User: The target is nucleoid-associated protein F4048_01025 from Gammaproteobacteria: MKKINDLGDFLGQAQQMQAHMQQLQSEITKTEVVGESGAGLVRLTMNGAHEVLKVSVDPSLMNPEESEILEELIAAAANDAARRVEAAHQKKMSEMAGGLGGLGGLARKLSG

The starting nanobody, numbered sequentially along its chain, is: QVQLQESGGGLVQAGGSLRLSCAASGSISGNDYVGWYRQAPGKQREFVAISKSSLRFQAGSVKGRFTISRDNAKNTVYLQMNSLEPEDTAVYYCNVEQNSQEYWGQGTQVTVSA

Modelled complex:
């Protein structure tokens, strides 16, 4: 078992890692993307929590004759936004894993 | 993987008509989005028409003049272009979206002379 001051250093590092993870989770949740369909005829803003924040629709689609294609385009824009959120999540998770891998490499060097 | 090849472009006088075809190397279903986009020199690519199942929508600048259609049995997408104007001059691109994957053709030149 390491000395008490070594335990204090470990607990401090664990608290810093927890704070970093909470910050990353907050950043992921706050990230906003814009999904599109029909070359921007429908635009849908979604955040990292998958909440739809806004839908923007070209006025030419706002009539009864265009209701079905409008519905399809909204679905397509939502799916596009969801893919963009997933890409942003993957990027943040990669950055976290790279940070942890860097800490693992440092620990190996110090112990070695 | 879907490969797309456009054809039917060319030179036409204003007021004339052309029909563009887009042959796909793979199956196209009614649940796929098919579309046409165009790019004039020095401009960004812009939306022309889109279709899913029996639903069709054309950009305001071509509404009433252009009609998108498809023949899924032939894996072919069409754009009927009537009352052509010089401003319609562009390279026209076919687009297919399957399962959130986009496929684009090489493009076909349409030139409308005054």
């Amino acid at each position: 078992m390491k000395k008490i001051n070594d335990l204090g250093d470990f607990l401090g590092q664990a608290q810093q890692m927890q704070a970093h993870m909470q910050q990353l989770q907050s950043e992921i949740t706050k990230t906003e993307v814009v999904g599109e369909s029909g070359a921007g005829l429908v635009r849908l803003t979604m955040n990292g929590a998958h909440e739809v924040l806004k839908v923007s629709v070209d006025p030419s689609l706002m009539n009864p004759e265009e209701s079905e294609i409008l519905e399809e385009l909204i679905a397509a824009a939502a799916n596009d936004a969801a893919r963009r959120v997933e890409a942003a999540h993957q990027k943040k998770m990669s950055e976290m894993a790279g940070g942890l891998g860097g800490l693992g490499g440092l620990a190996r060097k110090l112990s070695g | 993987q879907v490969q797309l090849q456009e054809s039917g472009g060319g030179l036409v006088q204003a007021g004339g008509s052309l029909r563009l075809s887009c042959a796909a190397s793979g199956s196209i279903s009614g649940n796929d989005y098919v579309g046409w986009y165009r790019q004039a020199p020095g401009k960004q690519r812009e939306f022309v028409a889109i279709s899913k199942s029996s639903l069709r929508f054309q950009a305001g600048s071509v509404k009433g003049r252009f009609t998108i259609s498809r023949d899924n049995a032939k894996n072919t997408v069409y754009l009927q272009m009537n009352s052509l104007e010089p401003e319609d001059t562009a390279v026209y691109y076919c687009n297919v979206e399957q399962n959130s994957q986009e496929y684009w053709g090489q493009g076909t030149q349409v030139t409308v002379s005054a």

Reply: All structures and binding outcomes here are computed predictions, not laboratory measurements.

User: Following F57L, how does the binder compare with the starting design?

Reply: It is predicted to bind better and becomes the baseline. In CDR2, Phe57 rests against the target's Leu41, Leu61, Glu66 and Ile69. Leucine keeps all but Leu41, so a smaller hydrophobic side chain may fit this largely nonpolar patch more comfortably.

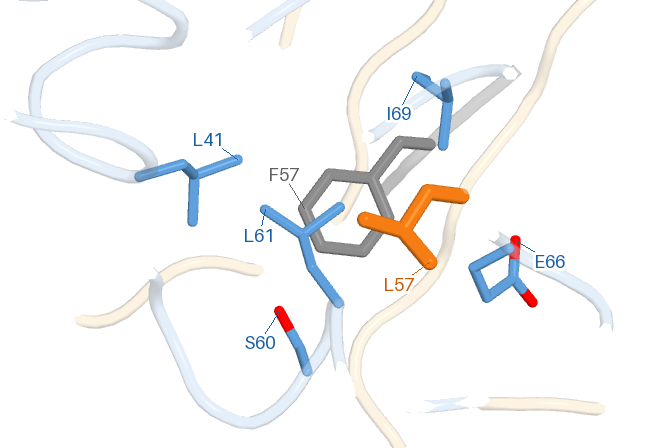
F57L, with the old side chain gray, the new one orange, and target Leu41, Leu61, Glu66 and Ile69 blue. These views use one predicted model apiece and draw its polar contacts as dashes; the discussion ignores those that don't recur across predictions.

User: How is binding affected by Y33R+L57F+E97H?

Reply: Very negatively, in the prediction, so the baseline stays. Its Tyr33 in CDR1 lies against target Glu72, Leu73 and Ala76, while Glu97 in CDR3 hydrogen-bonds to the backbone of target Gly38 and Ala39. The variant has no reliable placement, so disruption of these contacts is only an inference.

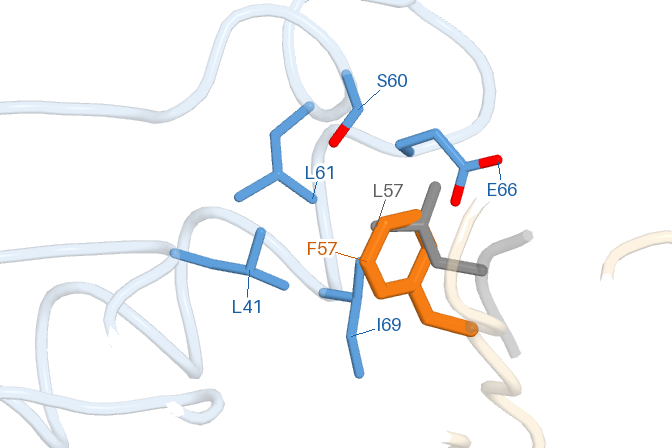
L57F beside target Leu41, Leu61, Glu66 and Ile69.

User: Is E102K a help, a hindrance, or neither?

Reply: Neither, as modelled, and it is not kept. Glu102 in CDR3 hydrogen-bonds to the target's Ala39 backbone but sits near its negative Glu36. Lysine trades that bond for a salt bridge with target Asp80, yet approaches the target's positive Arg84. The gains and losses plausibly cancel.

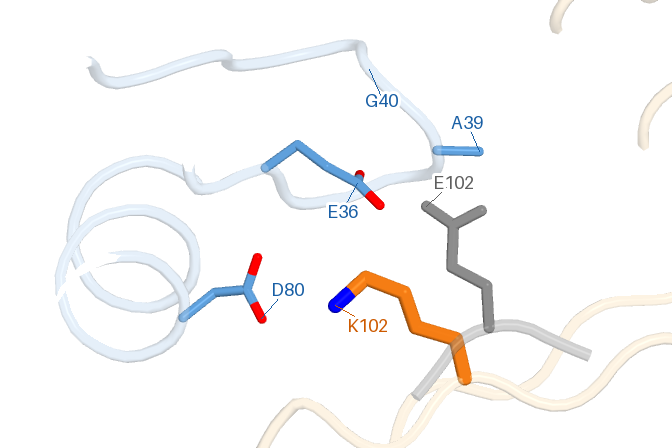
E102K with target Glu36, Ala39 and Asp80.

User: Would Y33V leave the nanobody worse at binding the target, or better?

Reply: Neither is expected, and Tyr33 stays. Tyrosine hydrogen-bonds to the backbone of target Glu72 and Leu73, whereas valine only touches Leu73. Those bonds therefore seem dispensable when a nonpolar side chain still meets this helix.

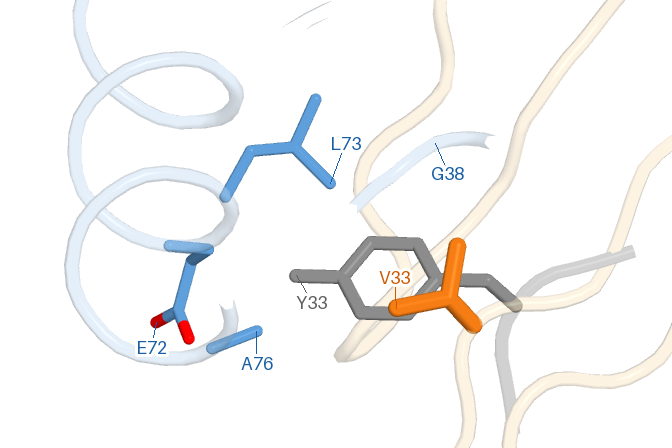
Y33V facing target Glu72, Leu73 and Ala76.

User: Does L55F+L57T+N99Q improve binding, or is it a liability?

Reply: It is a large predicted liability and is dropped. In the baseline's CDR2, Leu55 contacts target Glu68 and Ile69, and Leu57 also meets Ile69; Asn99 in CDR3 just grazes target Arg83. Added bulk and polarity around Ile69 might spoil the fit, but no dependable complex emerges to show it.

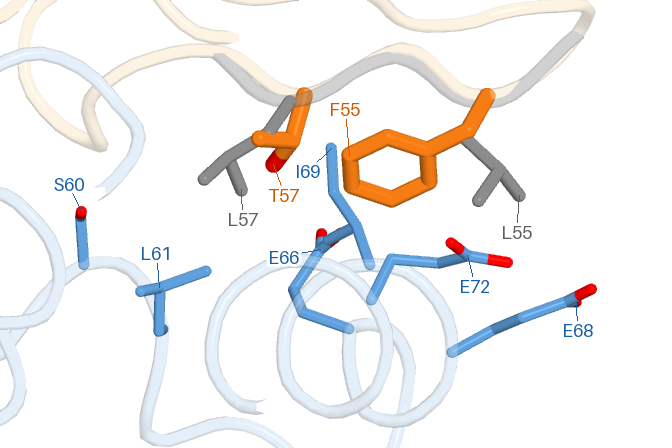
L55F+L57T overlaid on the baseline's pose, near target Leu61, Glu68 and Ile69.

User: What does I50N+L57I+S100R do to recognition of the target?

Reply: Predicted recognition is severely compromised, so the baseline holds. Ile50 in CDR2 touches target Gly38 and Leu41, and Ser100 in CDR3 hydrogen-bonds to target Asp80 and Arg83. Asparagine may suit the nonpolar contact poorly and arginine may repel Arg83, though the variant's placement is uncertain.

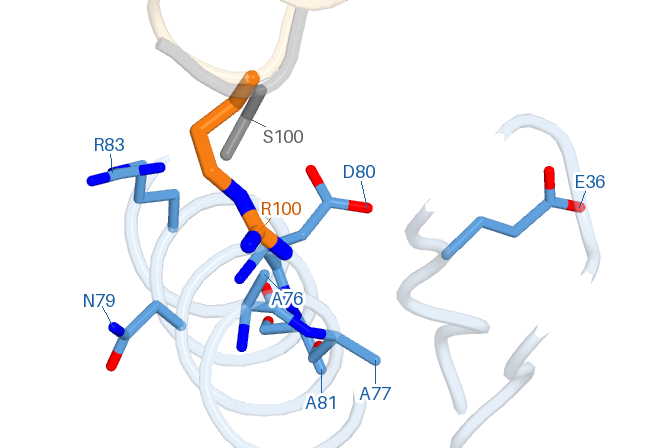
S100R overlaid on the baseline's pose, near target Asp80 and Arg83.

User: With L55Y, how does binding compare with the baseline?

Reply: It is predicted to be far worse, and Leu55 stays. Leucine sits against target Glu68 and Ile69, while tyrosine yields no convincing bound arrangement. As the only mutation, it suggests that this spot on the helix accommodates a large aromatic side chain poorly.

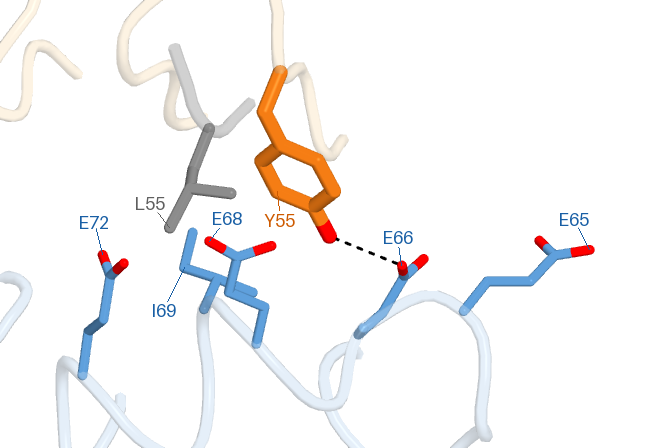
L55Y beside target Glu68, Ile69 and Glu72.

User: How does I50V+L57F+E97Y affect binding?

Reply: Very negatively, as computed, and nothing is kept. It shortens the side chain touching target Leu41, reverses the favorable F57L, and replaces the glutamate bonded to the target's Gly38 and Ala39. Without a trustworthy structure or separate variants for each, the blame cannot be divided.

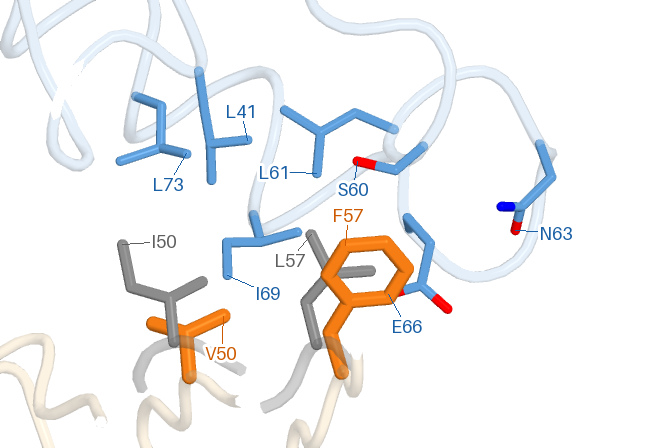
I50V+L57F with target Leu41, Leu61, Ile69 and Leu73.

User: What is the verdict on Y33E?

Reply: A predicted hindrance, so Tyr33 remains. Glutamate gives up the contacts with target Glu72, Leu73 and Ala76 and bonds to the target's Gly38 backbone, which the binder's Glu97 releases. Since valine is tolerated, the likely problem is negative charge beside an acidic, partly hydrophobic helix.

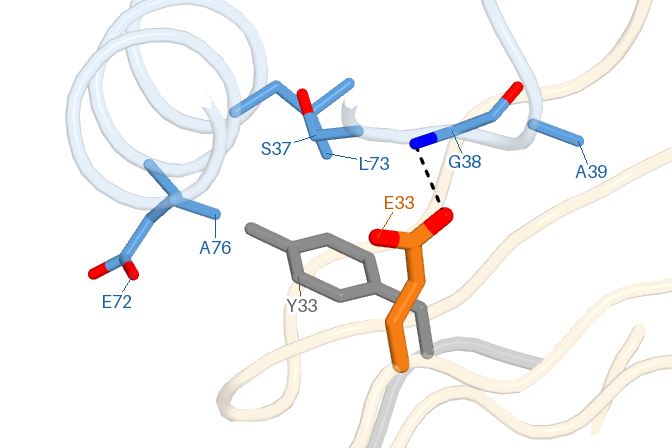
Y33E with target Gly38, Glu72, Leu73 and Ala76.

User: With I50Y+L55R+N95I, would the nanobody be a stronger binder or a weaker one?

Reply: Weaker, by prediction, and the variant is set aside. Tyr50 exchanges target Gly38 for Ile69, Arg55 adds a salt bridge to target Glu68, and Ile95 in CDR3 meets target Ala39 more closely. However, Tyr33 loses its bond to target Glu72 and contact with Ala76, and Leu57 leaves target Ile69. These losses may outweigh the additions.

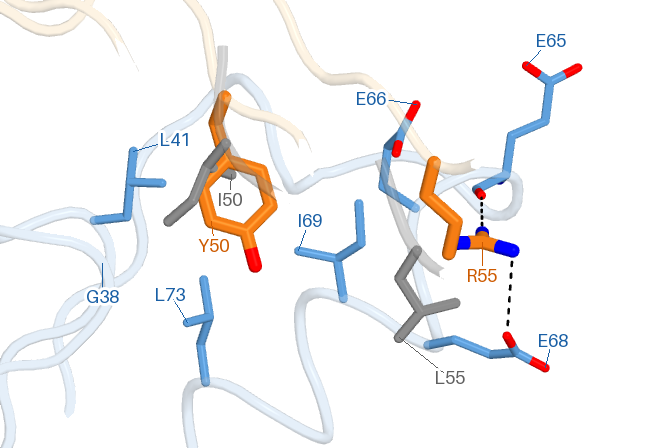
I50Y+L55R with target Leu41, Glu65, Glu68 and Ile69.

User: Is L55H+N95K+S100N an improvement or a liability?

Reply: A major liability in the modelling, leaving the baseline unchanged. It puts a ring at position 55, adds charge near target Ala39, and replaces the serine bonded to target Asp80 and Arg83. Any could contribute, and no clear binding mode emerges.

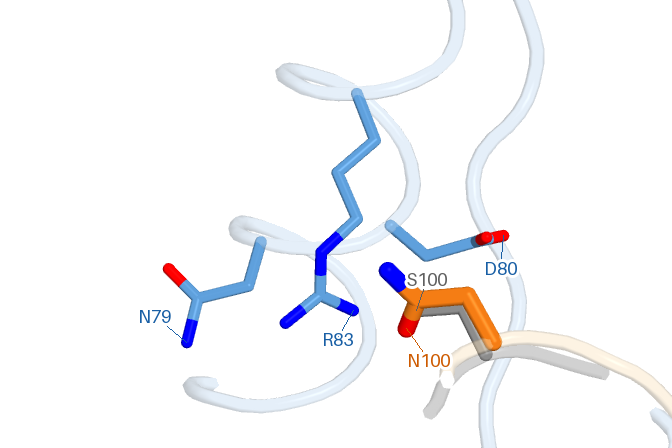
S100N overlaid on the baseline's pose, near target Asn79, Asp80 and Arg83.

User: How does recognition fare with L55I?

Reply: It is predicted to suffer, so leucine stays. Both isomers touch target Glu68 and Ile69, and the contacts do not explain the difference. Isoleucine branches closer to the backbone, which might fit less well here.

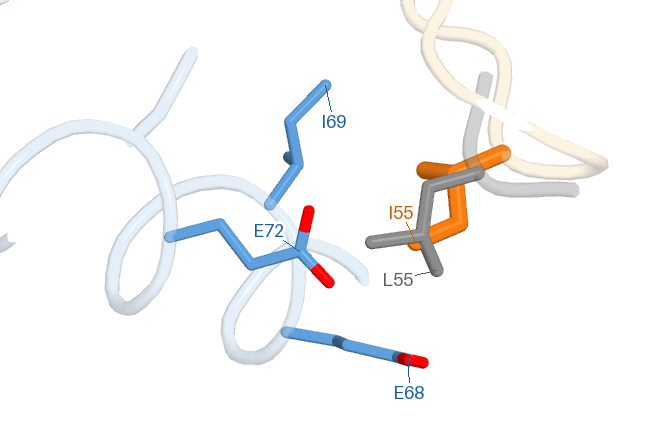
L55I against target Glu68, Ile69 and Glu72.

User: Following L55I+L57I+E102R, how does the binder compare?

Reply: It is expected to bind far worse and is discarded. Both leucines facing target Ile69 change shape, and the glutamate bonded to target Ala39 becomes positive. L55I is unfavorable alone, but the variant cannot be placed reliably, and the other mutations' roles are unclear.

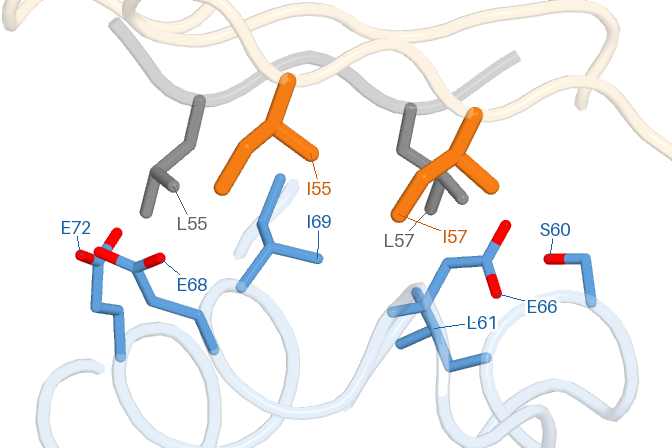
L55I+L57I near target Leu61, Glu66, Glu68 and Ile69.

User: How is binding affected by Y33F+S54R+N99R?

Reply: Positively, in the prediction, and this becomes the baseline. Phe33 loses tyrosine's hydrogen bonds but covers target Ile69 as well as Glu72, Leu73 and Ala76. Arg54 in CDR2, like the serine before it, makes no lasting contact. Arg99 lies closer against target Arg83 despite their like charges. Broader hydrophobic packing is a plausible reason, but no mutation is isolated.

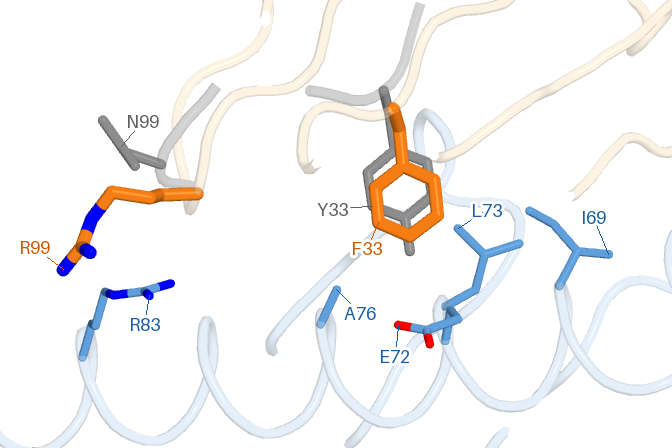
Y33F+N99R with target Ile69, Glu72, Leu73, Ala76 and Arg83.

User: Does L55A help or hinder?

Reply: Neither, as computed, so the baseline stands. Alanine still reaches target Glu68 and Ile69, while the binder's Ile50 takes over an Ile69 contact from Phe33. Leucine's extra length appears unnecessary.

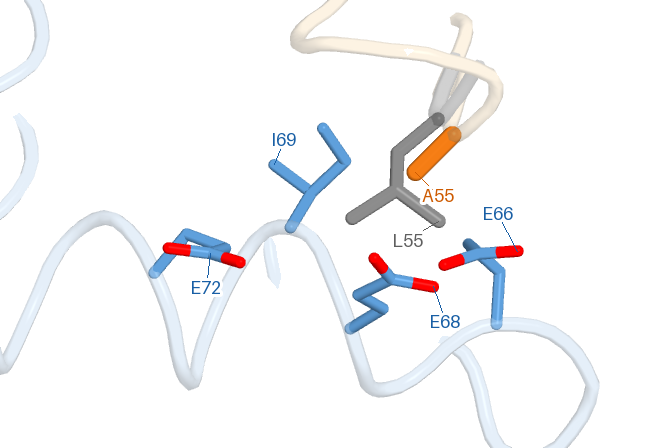
L55A beside target Glu68 and Ile69.

User: Would L55A+L57G+E102Q leave this nanobody worse at binding its target, or better?

Reply: Better, by prediction, and all three enter the baseline. Ala55 retains target Glu68 and Ile69, Gly57 leaves target Leu61 and only brushes Glu66 and Ile69, and Gln102 loses the bond to target Ala39. The binder's Ile50 shifts from target Leu73 to Leu41. These sparser contacts do not explain the gain. Since L55A alone is neutral, it presumably involves the other mutations or the combination.

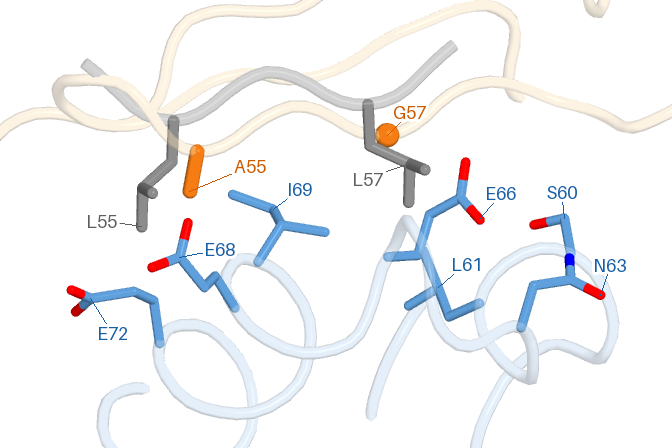
L55A+L57G near target Leu61, Glu66, Glu68 and Ile69.

User: Does G30T+K52S+R56S improve binding, or is it a liability?

Reply: It is modelled as neutral and is not adopted. Binder position 30 makes no stable contact, and 56 stays peripheral. Ser52 replaces lysine's salt bridge to target Glu72 with a hydrogen bond. New salt bridges, from Arg54 to target Glu72 and framework Lys63 to target Glu65, may compensate.

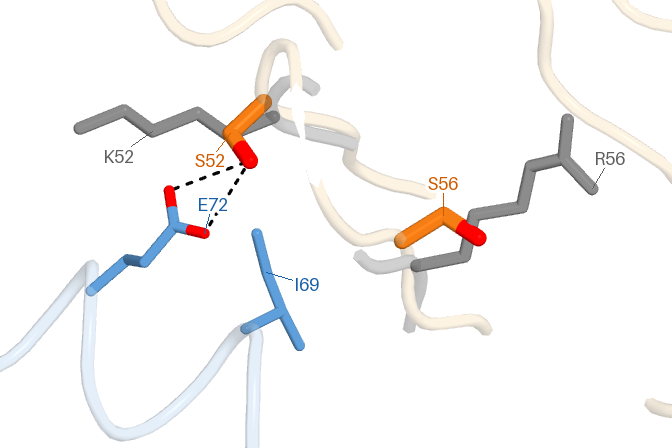
K52S+R56S with target Ile69 and Glu72.

User: What happens to recognition with F33W+A55V+Q102L?

Reply: It is predicted to weaken, so the baseline is retained. Trp33 and Val55 meet the same target residues as before, and Leu102 settles against target Ala39. Yet Ile50 loses target Leu41, and Lys52 no longer packs against target Glu72. Extra bulk may shift the interface, and valine shares isoleucine's early branching, but neither cause is established.

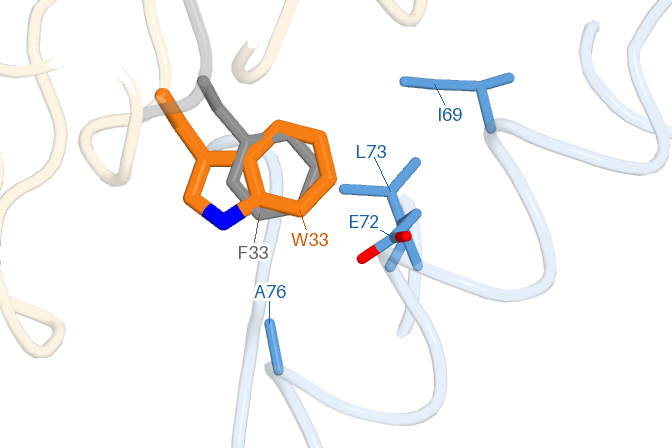
F33W facing target Ile69, Glu72, Leu73 and Ala76.

User: With K52S alone, how does the binder compare?

Reply: It is expected to bind comparably, and Lys52 stays. Serine again substitutes a hydrogen bond for the salt bridge to target Glu72, while the binder's Lys63 pairs with target Glu65. A neutral polar partner seems sufficient here.

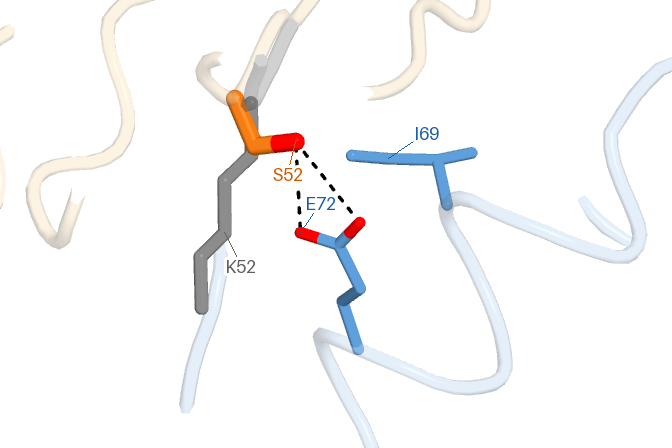
K52S beside target Ile69 and Glu72.

User: Which design is best overall, and what does this target want?

Reply: The best carries Y33F+S54R+L55A+L57G+N99R+E102Q and is predicted to bind far better than the start, with a confidently modelled interface: QVQLQESGGGLVQAGGSLRLSCAASGSISGNDFVGWYRQAPGKQREFVAISKSRARGQAGSVKGRFTISRDNAKNTVYLQMNSLEPEDTAVYYCNVEQRSQQYWGQGTQVTVSA

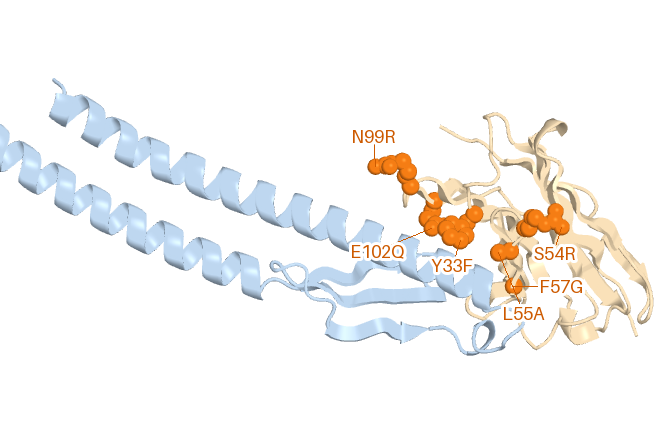
The final complex, with the target pale blue, the binder pale orange, and side chains differing from the start as orange spheres.

The predictions favor a hydrophobic side chain at binder position 33, with phenylalanine covering target Ile69, Glu72, Leu73 and Ala76. Ile50 and framework Phe47 meet target Leu41, while framework Tyr37 and Trp104 meet target Ala39. Position 55 suits alanine or leucine. At 57, leucine outperforms phenylalanine, and glycine works in combination.

Polar contacts surround this core: lysine or serine at 52 with target Glu72, Lys63 with target Glu66, Glu97 with the target's Gly38 backbone, and Ser100 with target Asp80 and Arg83. Keeping Glu97 and Ser100 looks prudent, although their replacements appear only alongside other mutations.

The predictions disfavor glutamate at 33 and tyrosine or isoleucine at 55. Other rings and valine at 55 also fare poorly, though only in combinations.